Side-chain replacements in a nanobody designed against Immunity protein 53

The target was Immunity protein 53 of a polymorphic toxin system from Micromonosporaceae.

Target sequence: MGWDECLPELLAHLGEMGLVGLVKIDGEREHKPWTVVISGEGLDGASIRVDGNSLDYCLRHAIAALREHFPGELALD

Starting nanobody, numbered sequentially along the chain: QLQLVESGGGLVQAGGSLRLSCTASGFLGDMGWFRQGPGKEREFVASITASGSYTYYADSVKGRFTISRDNAKNTLYLQMNSLKSEDTAVYYCAATTLILPADPLRESNVKYWGKGTRVTVSS

Structure prediction before any mutation:
């Protein structure tokens, strides 16, 4: 199951963790029009950003980075 | 205020090796190395993701340079082997507050620059 199919639940989980999630589509960009950003105080001043050609790609990489950097913060079925 | 301090530059003969270090006063996100040769624009050399899981290299240095980081010491490294005269440049440590798991560090994303360390490769 792709993360783009679970986006509302994912965003809700991020909010419950006190994080900020942003998903952007920029139709003015010719390449990598999707952007996902995860930020917030719990990331020690860092922000996760992925630009890509699909939402699923961006979400997969952003969640992987969140798990790698902040293990145990996000549990998804 | 985050500061980046490079060291390890110097004069080396072609075919030789140098190891550059860059110590950060705080730890944030992705880091990398850029360089500026005489009369040239600053160019990307290598970058490494915040966790150290992914590395990226300019084509001109692939196979000869290795980027690494020690997050416990807030230190970034560049091992430079098989040096050529074309590698002569001032090398700059670069850092961002972003974690970019899928992309190399772009100059436009750099938030902090070191003062640079000079590398001269003689024939």
């Amino acid at each position: 199951m792709g993360w783009d199919e679970c986006l509302p639940e994912l965003l809700a989980h991020l909010g419950e963790m006190g994080l900020v999630g942003l998903v952007k589509i920029d139709g003015e960009r010719e390449h990598k029009p999707w952007t996902v950003v995860i930020s917030g105080e719990g990331l020690d001043g860092a922000s996760i950003r992925v630009d890509g050609n699909s939402l699923d790609y961006c979400l997969r990489h952003a969640i992987a980075a969140l798990r790698e950097h902040f293990p145990g913060e996000l549990a998804l079925d | 205020q985050l500061q980046l301090v490079e060291s390890g530059g110097g004069l080396v003969q072609a075919g030789g090796s140098l190891r550059l270090s860059c110590t950060a006063s705080g730890f944030l996100g992705d880091m990398g190395w850029f360089r500026q040769g005489p009369g040239k624009e600053r160019e990307f050399v290598a970058s490494i993701t915040a966790s150290g899981s992914y590395t990226y290299y300019a084509d001109s240095v692939k196979g000869r340079f290795t980027i690494s980081r020690d997050n416990a010491k807030n230190t970034l490294y560049l091992q430079m082997n098989s040096l050529k005269s074309e590698d002569t440049a001032v090398y700059y440590c670069a850092a961002t507050t972003l974690i970019l798991p899928a992309d190399p560090l772009r100059e436009s994303n750099v938030k902090y620059w070191g003062k640079g360390t000079r590398v001269t490769v003689s024939s």

All structures and binding outcomes described here were computed, not measured.

Relative to the starting design, the first parent, replacing threonine 97 with asparagine made the predicted interaction neither stronger nor weaker. Both residues formed a main-chain hydrogen bond with target Ser47, which needs no particular side chain. Asn97 added a hydrogen bond to the backbone of target Gly45 without evident benefit, and the parent was retained.

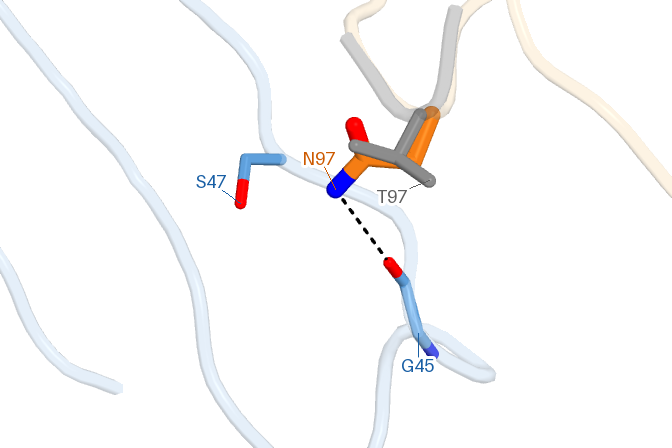
Threonine 97 (gray) to asparagine (orange), with target Gly45 and Ser47 (blue). In every panel, a dashed line is a polar contact in that particular model; the text counts only contacts that most of the models share.

The computed effect of serine 53 to histidine, leucine 98 to tyrosine, alanine 102 to isoleucine and arginine 106 to lysine was a reduction in binding. In the parent, Ser53 hydrogen-bonded to target Glu68 and Ala102 lay against target Tyr57 and His61, while the other two residues made little contact. The variant could not be placed reliably, so the cause remained unresolved.

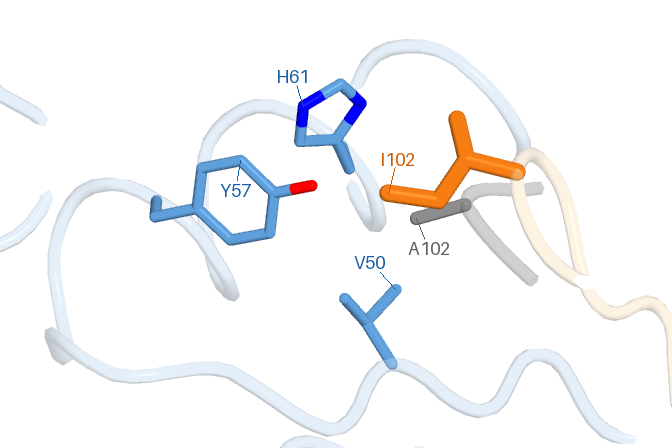
Alanine 102 to isoleucine, with target Val50, Tyr57 and His61.

Judged against the parent, alanine 50 to tyrosine conferred essentially no change in predicted binding. The tyrosine rested against target His69, which alanine had only grazed, and binder Ile99 gained contact with target Phe70. The extra packing brought no clear advantage, and the variant was not adopted.

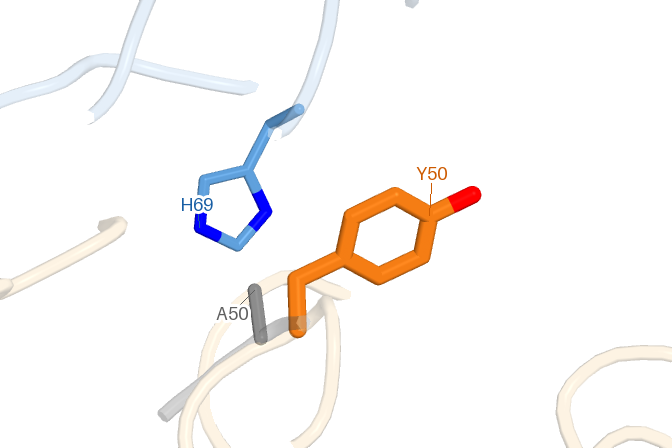
Alanine 50 to tyrosine, with target His69.

Leucine 100 to histidine was predicted to render the binder far less potent than the parent. Leu100 had packed against target Arg49, and the variant had no dependable binding mode. A polar ring may suit the aliphatic stem of that arginine less well than a flexible nonpolar chain.

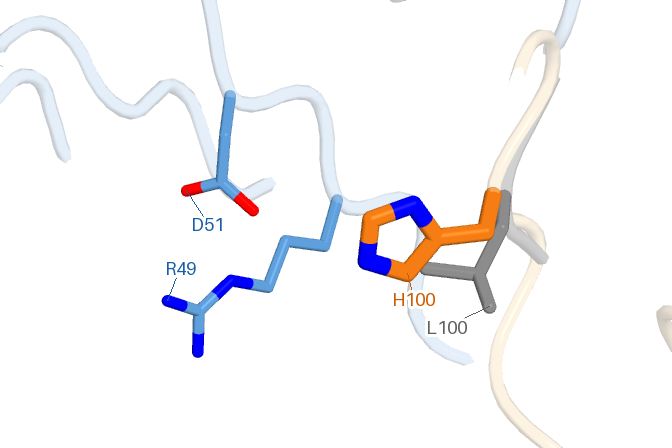
Leucine 100 to histidine, with target Arg49 and Asp51.

When leucine 98 to glutamine and isoleucine 99 to asparagine were applied, modelled binding weakened greatly. Leu98 had only brushed target Ser47, whereas Ile99 had packed against target Ala46, Ile48 and His69 and paired its backbone with Ser47 and Arg49. No reliable complex emerged. Loss of hydrophobic packing at position 99 was the likelier cause, although neither replacement was tested alone.

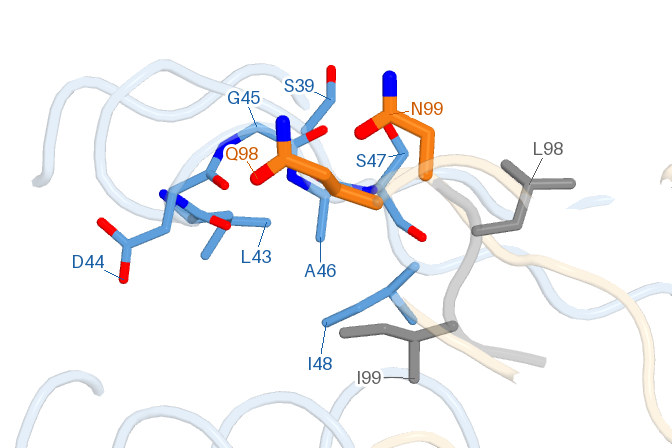
Leucine 98 to glutamine and isoleucine 99 to asparagine, overlaid on the parent's pose near target Ala46, Ser47 and Ile48.

Relative to the parent, threonine 97 to glutamine with isoleucine 99 to aspartate made the predicted interaction far weaker. Both original residues had paired with the backbone of target Ser47, and the variant's placement was uncertain. Burying a carboxylate in the largely nonpolar site of binder Ile99 would be costly and may explain the result.

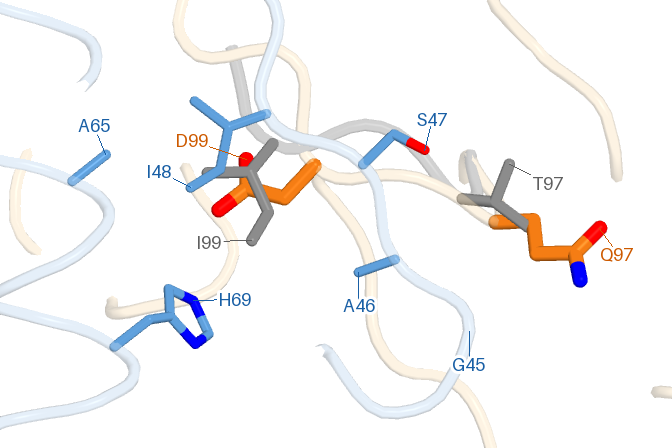
Threonine 97 to glutamine and isoleucine 99 to aspartate, overlaid on the parent's pose near target Ser47, Ile48 and His69.

The effect of leucine 28 to lysine on predicted binding was an improvement. Leu28 had made no consistent contact, whereas Lys28 lay against target Asp44. A long, positively charged side chain plausibly complemented this acidic loop residue. This variant became the parent.

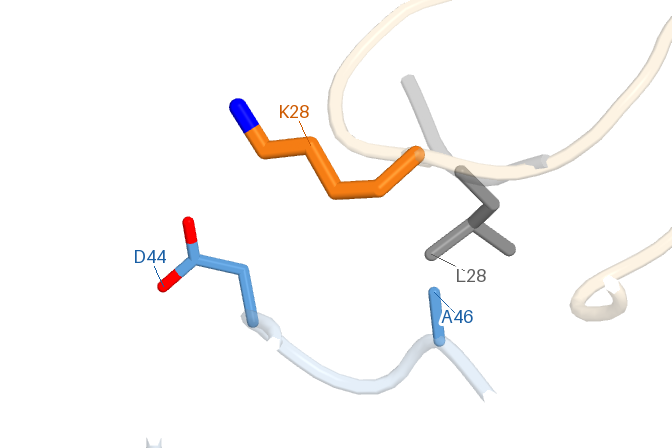
Leucine 28 to lysine, with target Asp44 and Ala46.

Judged against the new parent, serine 53 to aspartate with threonine 97 to tyrosine conferred diminished binding in the model. Tyr97 kept the main-chain bond to target Ser47 and also packed against it. Asp53, however, put a negative charge beside target Glu68, where serine had formed a hydrogen bond. Repulsion was a plausible cause, though the tyrosine could have contributed.

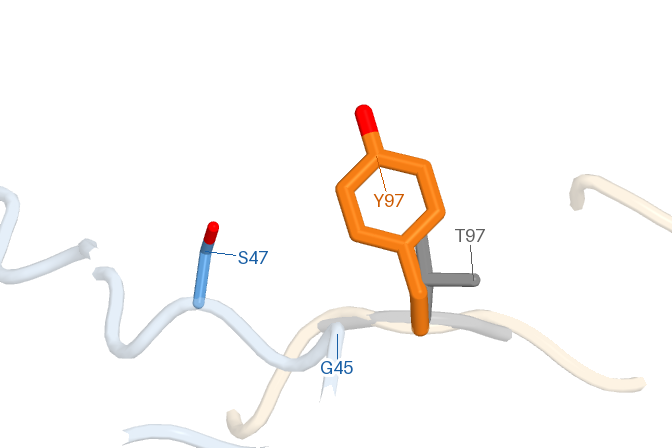
Threonine 97 to tyrosine, with target Gly45 and Ser47.

Threonine 97 to leucine with aspartate 103 to tyrosine was predicted to leave the binder less potent. Leu97 preserved the backbone bond to target Ser47. Tyr103 hydrogen-bonded to target Asp51 but gave up the salt bridge to target Lys32. That loss may have outweighed both the new bonds and the relief of two like-charge pairings, binder Asp103 with target Asp51 and binder Arg106 with target Lys32.

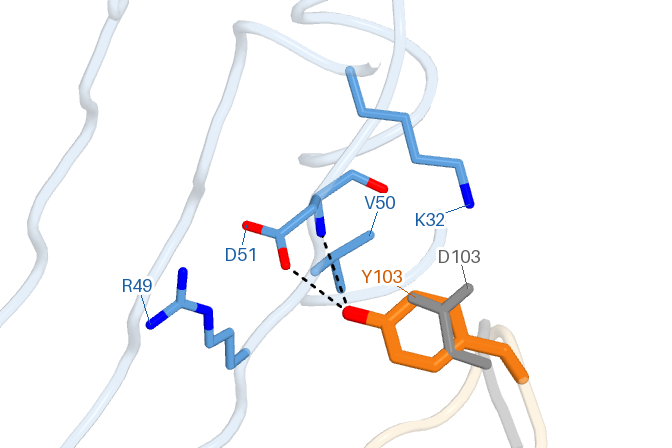
Aspartate 103 to tyrosine, with target Lys32, Arg49, Val50 and Asp51.

When threonine 97 to asparagine and leucine 98 to isoleucine were applied, predicted binding strengthened. Asn97 kept the backbone bond to target Ser47, and Ile98 only skimmed target Ser47 and Arg49. The larger changes lay elsewhere in the binder: Ile99 exchanged contact with target Ala46 for Phe70, Asp103 bonded to the backbone of target Asp51, and Arg106 traded its proximity to target Lys32 for a salt bridge with Asp51. Because Asn97 alone had been neutral earlier, the branched Ile98 may have adjusted the loop, alone or together with it. Both replacements were carried forward.

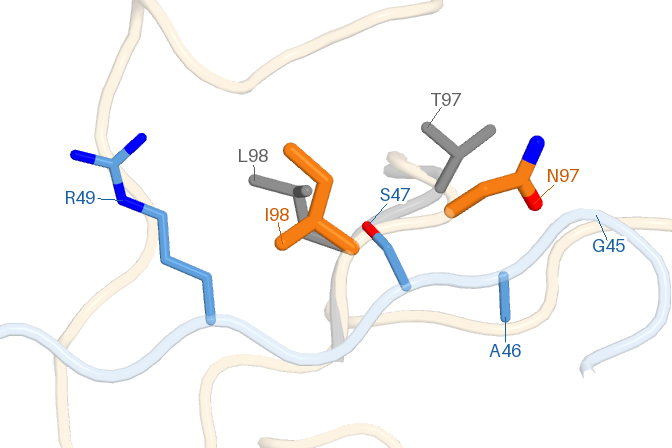
Threonine 97 to asparagine and leucine 98 to isoleucine, with target Gly45, Ala46, Ser47 and Arg49.

Relative to this parent, isoleucine 98 to histidine, isoleucine 99 to leucine, proline 101 to glutamine and aspartate 103 to histidine made the computed interaction far weaker. The set altered Ile99 and Pro101, which together had covered target Ile48, Val50, Ala65, His69 and Phe70, and removed the charge partner of target Lys32. No trustworthy pose was obtained, and no single replacement could be blamed.

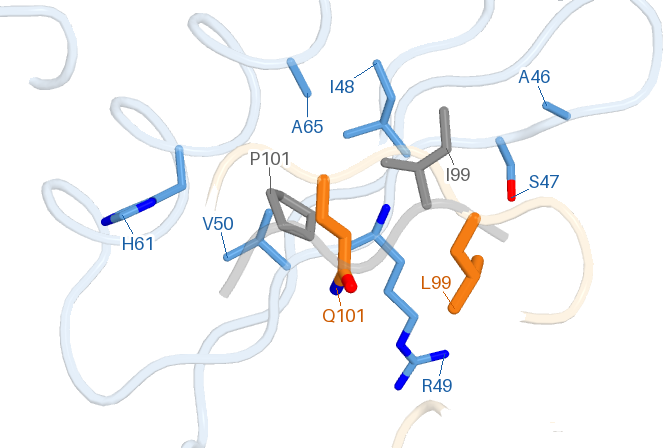
Isoleucine 99 to leucine and proline 101 to glutamine, with target residues including Ile48, Val50 and Ala65.

The predicted effect of alanine 50 to tyrosine, leucine 100 to methionine, alanine 102 to valine and asparagine 109 to aspartate was an improvement in binding. Asp109 formed a salt bridge with target Arg49, where asparagine had lacked a stable contact, while Met100 touched that arginine more lightly than leucine had. Tyr50 packed against target His69, and Val102 kept the contacts with target Tyr57 and His61. Elsewhere, binder Lys28 reached target Phe70 and Asn97 bonded to the backbone of target Gly45, while Ser51 lost its hydrogen bond to target Glu68. The new charge pair may have helped, but its share was not isolated. All four replacements entered the parent.

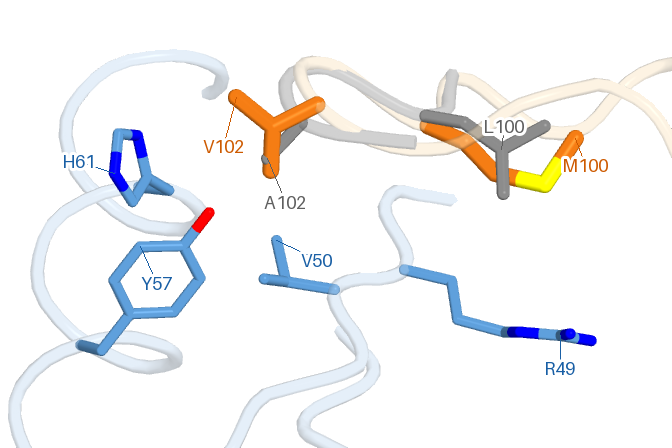
Alanine 102 to valine and leucine 100 to methionine, with target Arg49, Val50, Tyr57 and His61.

Judged against that parent, aspartate 103 to methionine with arginine 106 to histidine conferred diminished predicted binding. Met103 lay along target Arg49, Val50 and Asp51, and His106 made no lasting contact. The salt bridges to target Lys32 and Asp51 both disappeared, as did the bond to the Asp51 backbone, and nonpolar packing apparently did not compensate.

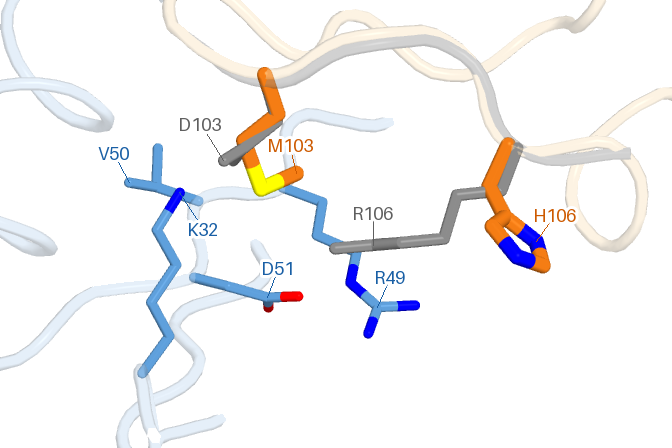
Aspartate 103 to methionine and arginine 106 to histidine, with target Lys32, Arg49, Val50 and Asp51.

Proline 101 to glutamate was predicted to render the binder far less potent. Glu101 kept contact with target Ala65 but not Val50, and binder Asp103 lost its bond to the backbone of target Asp51. Proline probably supplied both a nonpolar surface and a rigid backbone that positioned its neighbours.

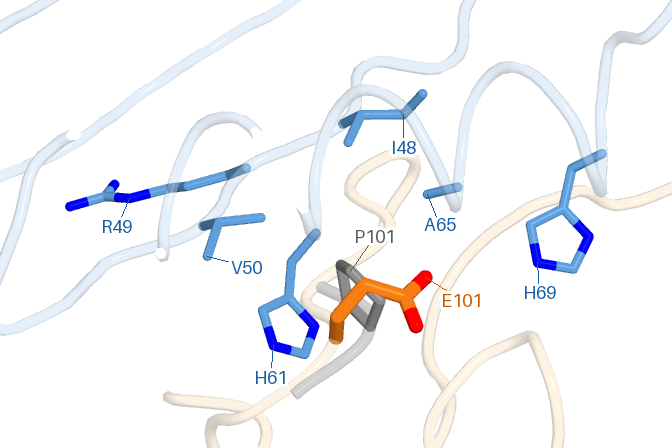
Proline 101 to glutamate, with target residues including Val50, His61 and Ala65.

When tyrosine 50 to phenylalanine, serine 51 to aspartate, isoleucine 98 to alanine and arginine 106 to histidine were applied, computed binding weakened sharply. The new residues at binder positions 50 and 51 both packed against target His69, but His106 lost the salt bridge to target Asp51 and Ala98 no longer reached target Arg49. Binder Lys28 also lost a salt bridge to target Asp44, and Ile99 its packing against target Ile48. These scattered losses suggested a wider shift of the interface.

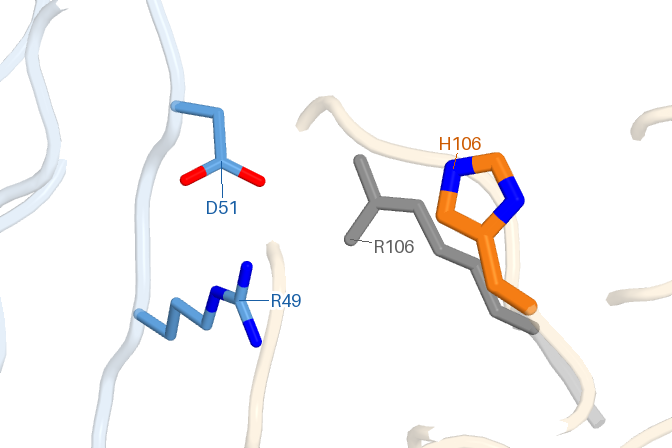
Arginine 106 to histidine, with target Arg49 and Asp51.

Relative to the parent, tyrosine 50 to phenylalanine, isoleucine 99 to leucine, aspartate 103 to isoleucine and arginine 106 to tyrosine made the predicted interaction far weaker. The replacements removed the charges paired with target Lys32 and Asp51 and reshaped the side chain facing target Ile48, His69 and Phe70. Either change could have mattered, but the complex was too uncertain to tell.

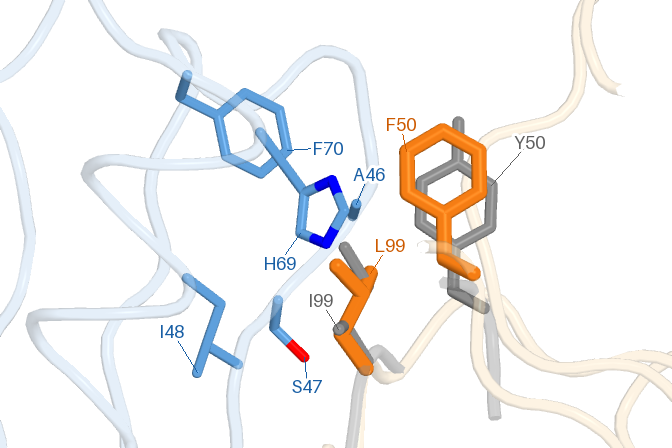
Isoleucine 99 to leucine and tyrosine 50 to phenylalanine, with target residues including Ile48, His69 and Phe70.

The best design was therefore the twelfth variant, which differed from the start by Lys28, Tyr50, Asn97, Ile98, Met100, Val102 and Asp109. It was predicted to bind far better than the starting nanobody, and its interface was modelled with confidence.

Final sequence: QLQLVESGGGLVQAGGSLRLSCTASGFKGDMGWFRQGPGKEREFVASITYSGSYTYYADSVKGRFTISRDNAKNTLYLQMNSLKSEDTAVYYCAATNIIMPVDPLRESDVKYWGKGTRVTVSS

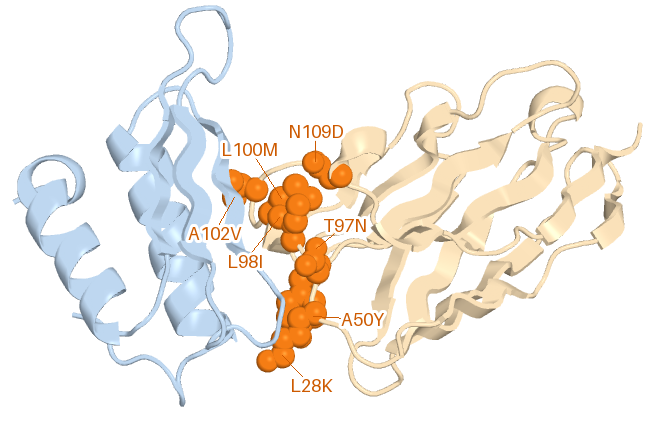
The final complex, with the target in pale blue, the binder in pale orange and side chains that differ from the start as orange spheres.

Overall, the predictions favored a binder loop whose backbone at positions 97 and 99 paired with target Ser47 and Arg49, supported by nonpolar side chains: Ile99 against target Ile48, His69 and Phe70, Pro101 against target Val50 and Ala65, and alanine or valine at 102 against target Tyr57 and His61. Isoleucine at 98, leucine or methionine at 100 and tyrosine at 50 were compatible with this core. Around it they favored complementary charges, with binder Lys28, Asp103, Arg106 and Asp109 facing target Asp44, Lys32, Asp51 and Arg49, respectively, although only Lys28 was tested alone. They disfavored histidine at 100 and glutamate at 101 and, on the evidence of combined replacements, polar residues at 99, an acid at 53 beside target Glu68, and removal of the charges at 103 and 106.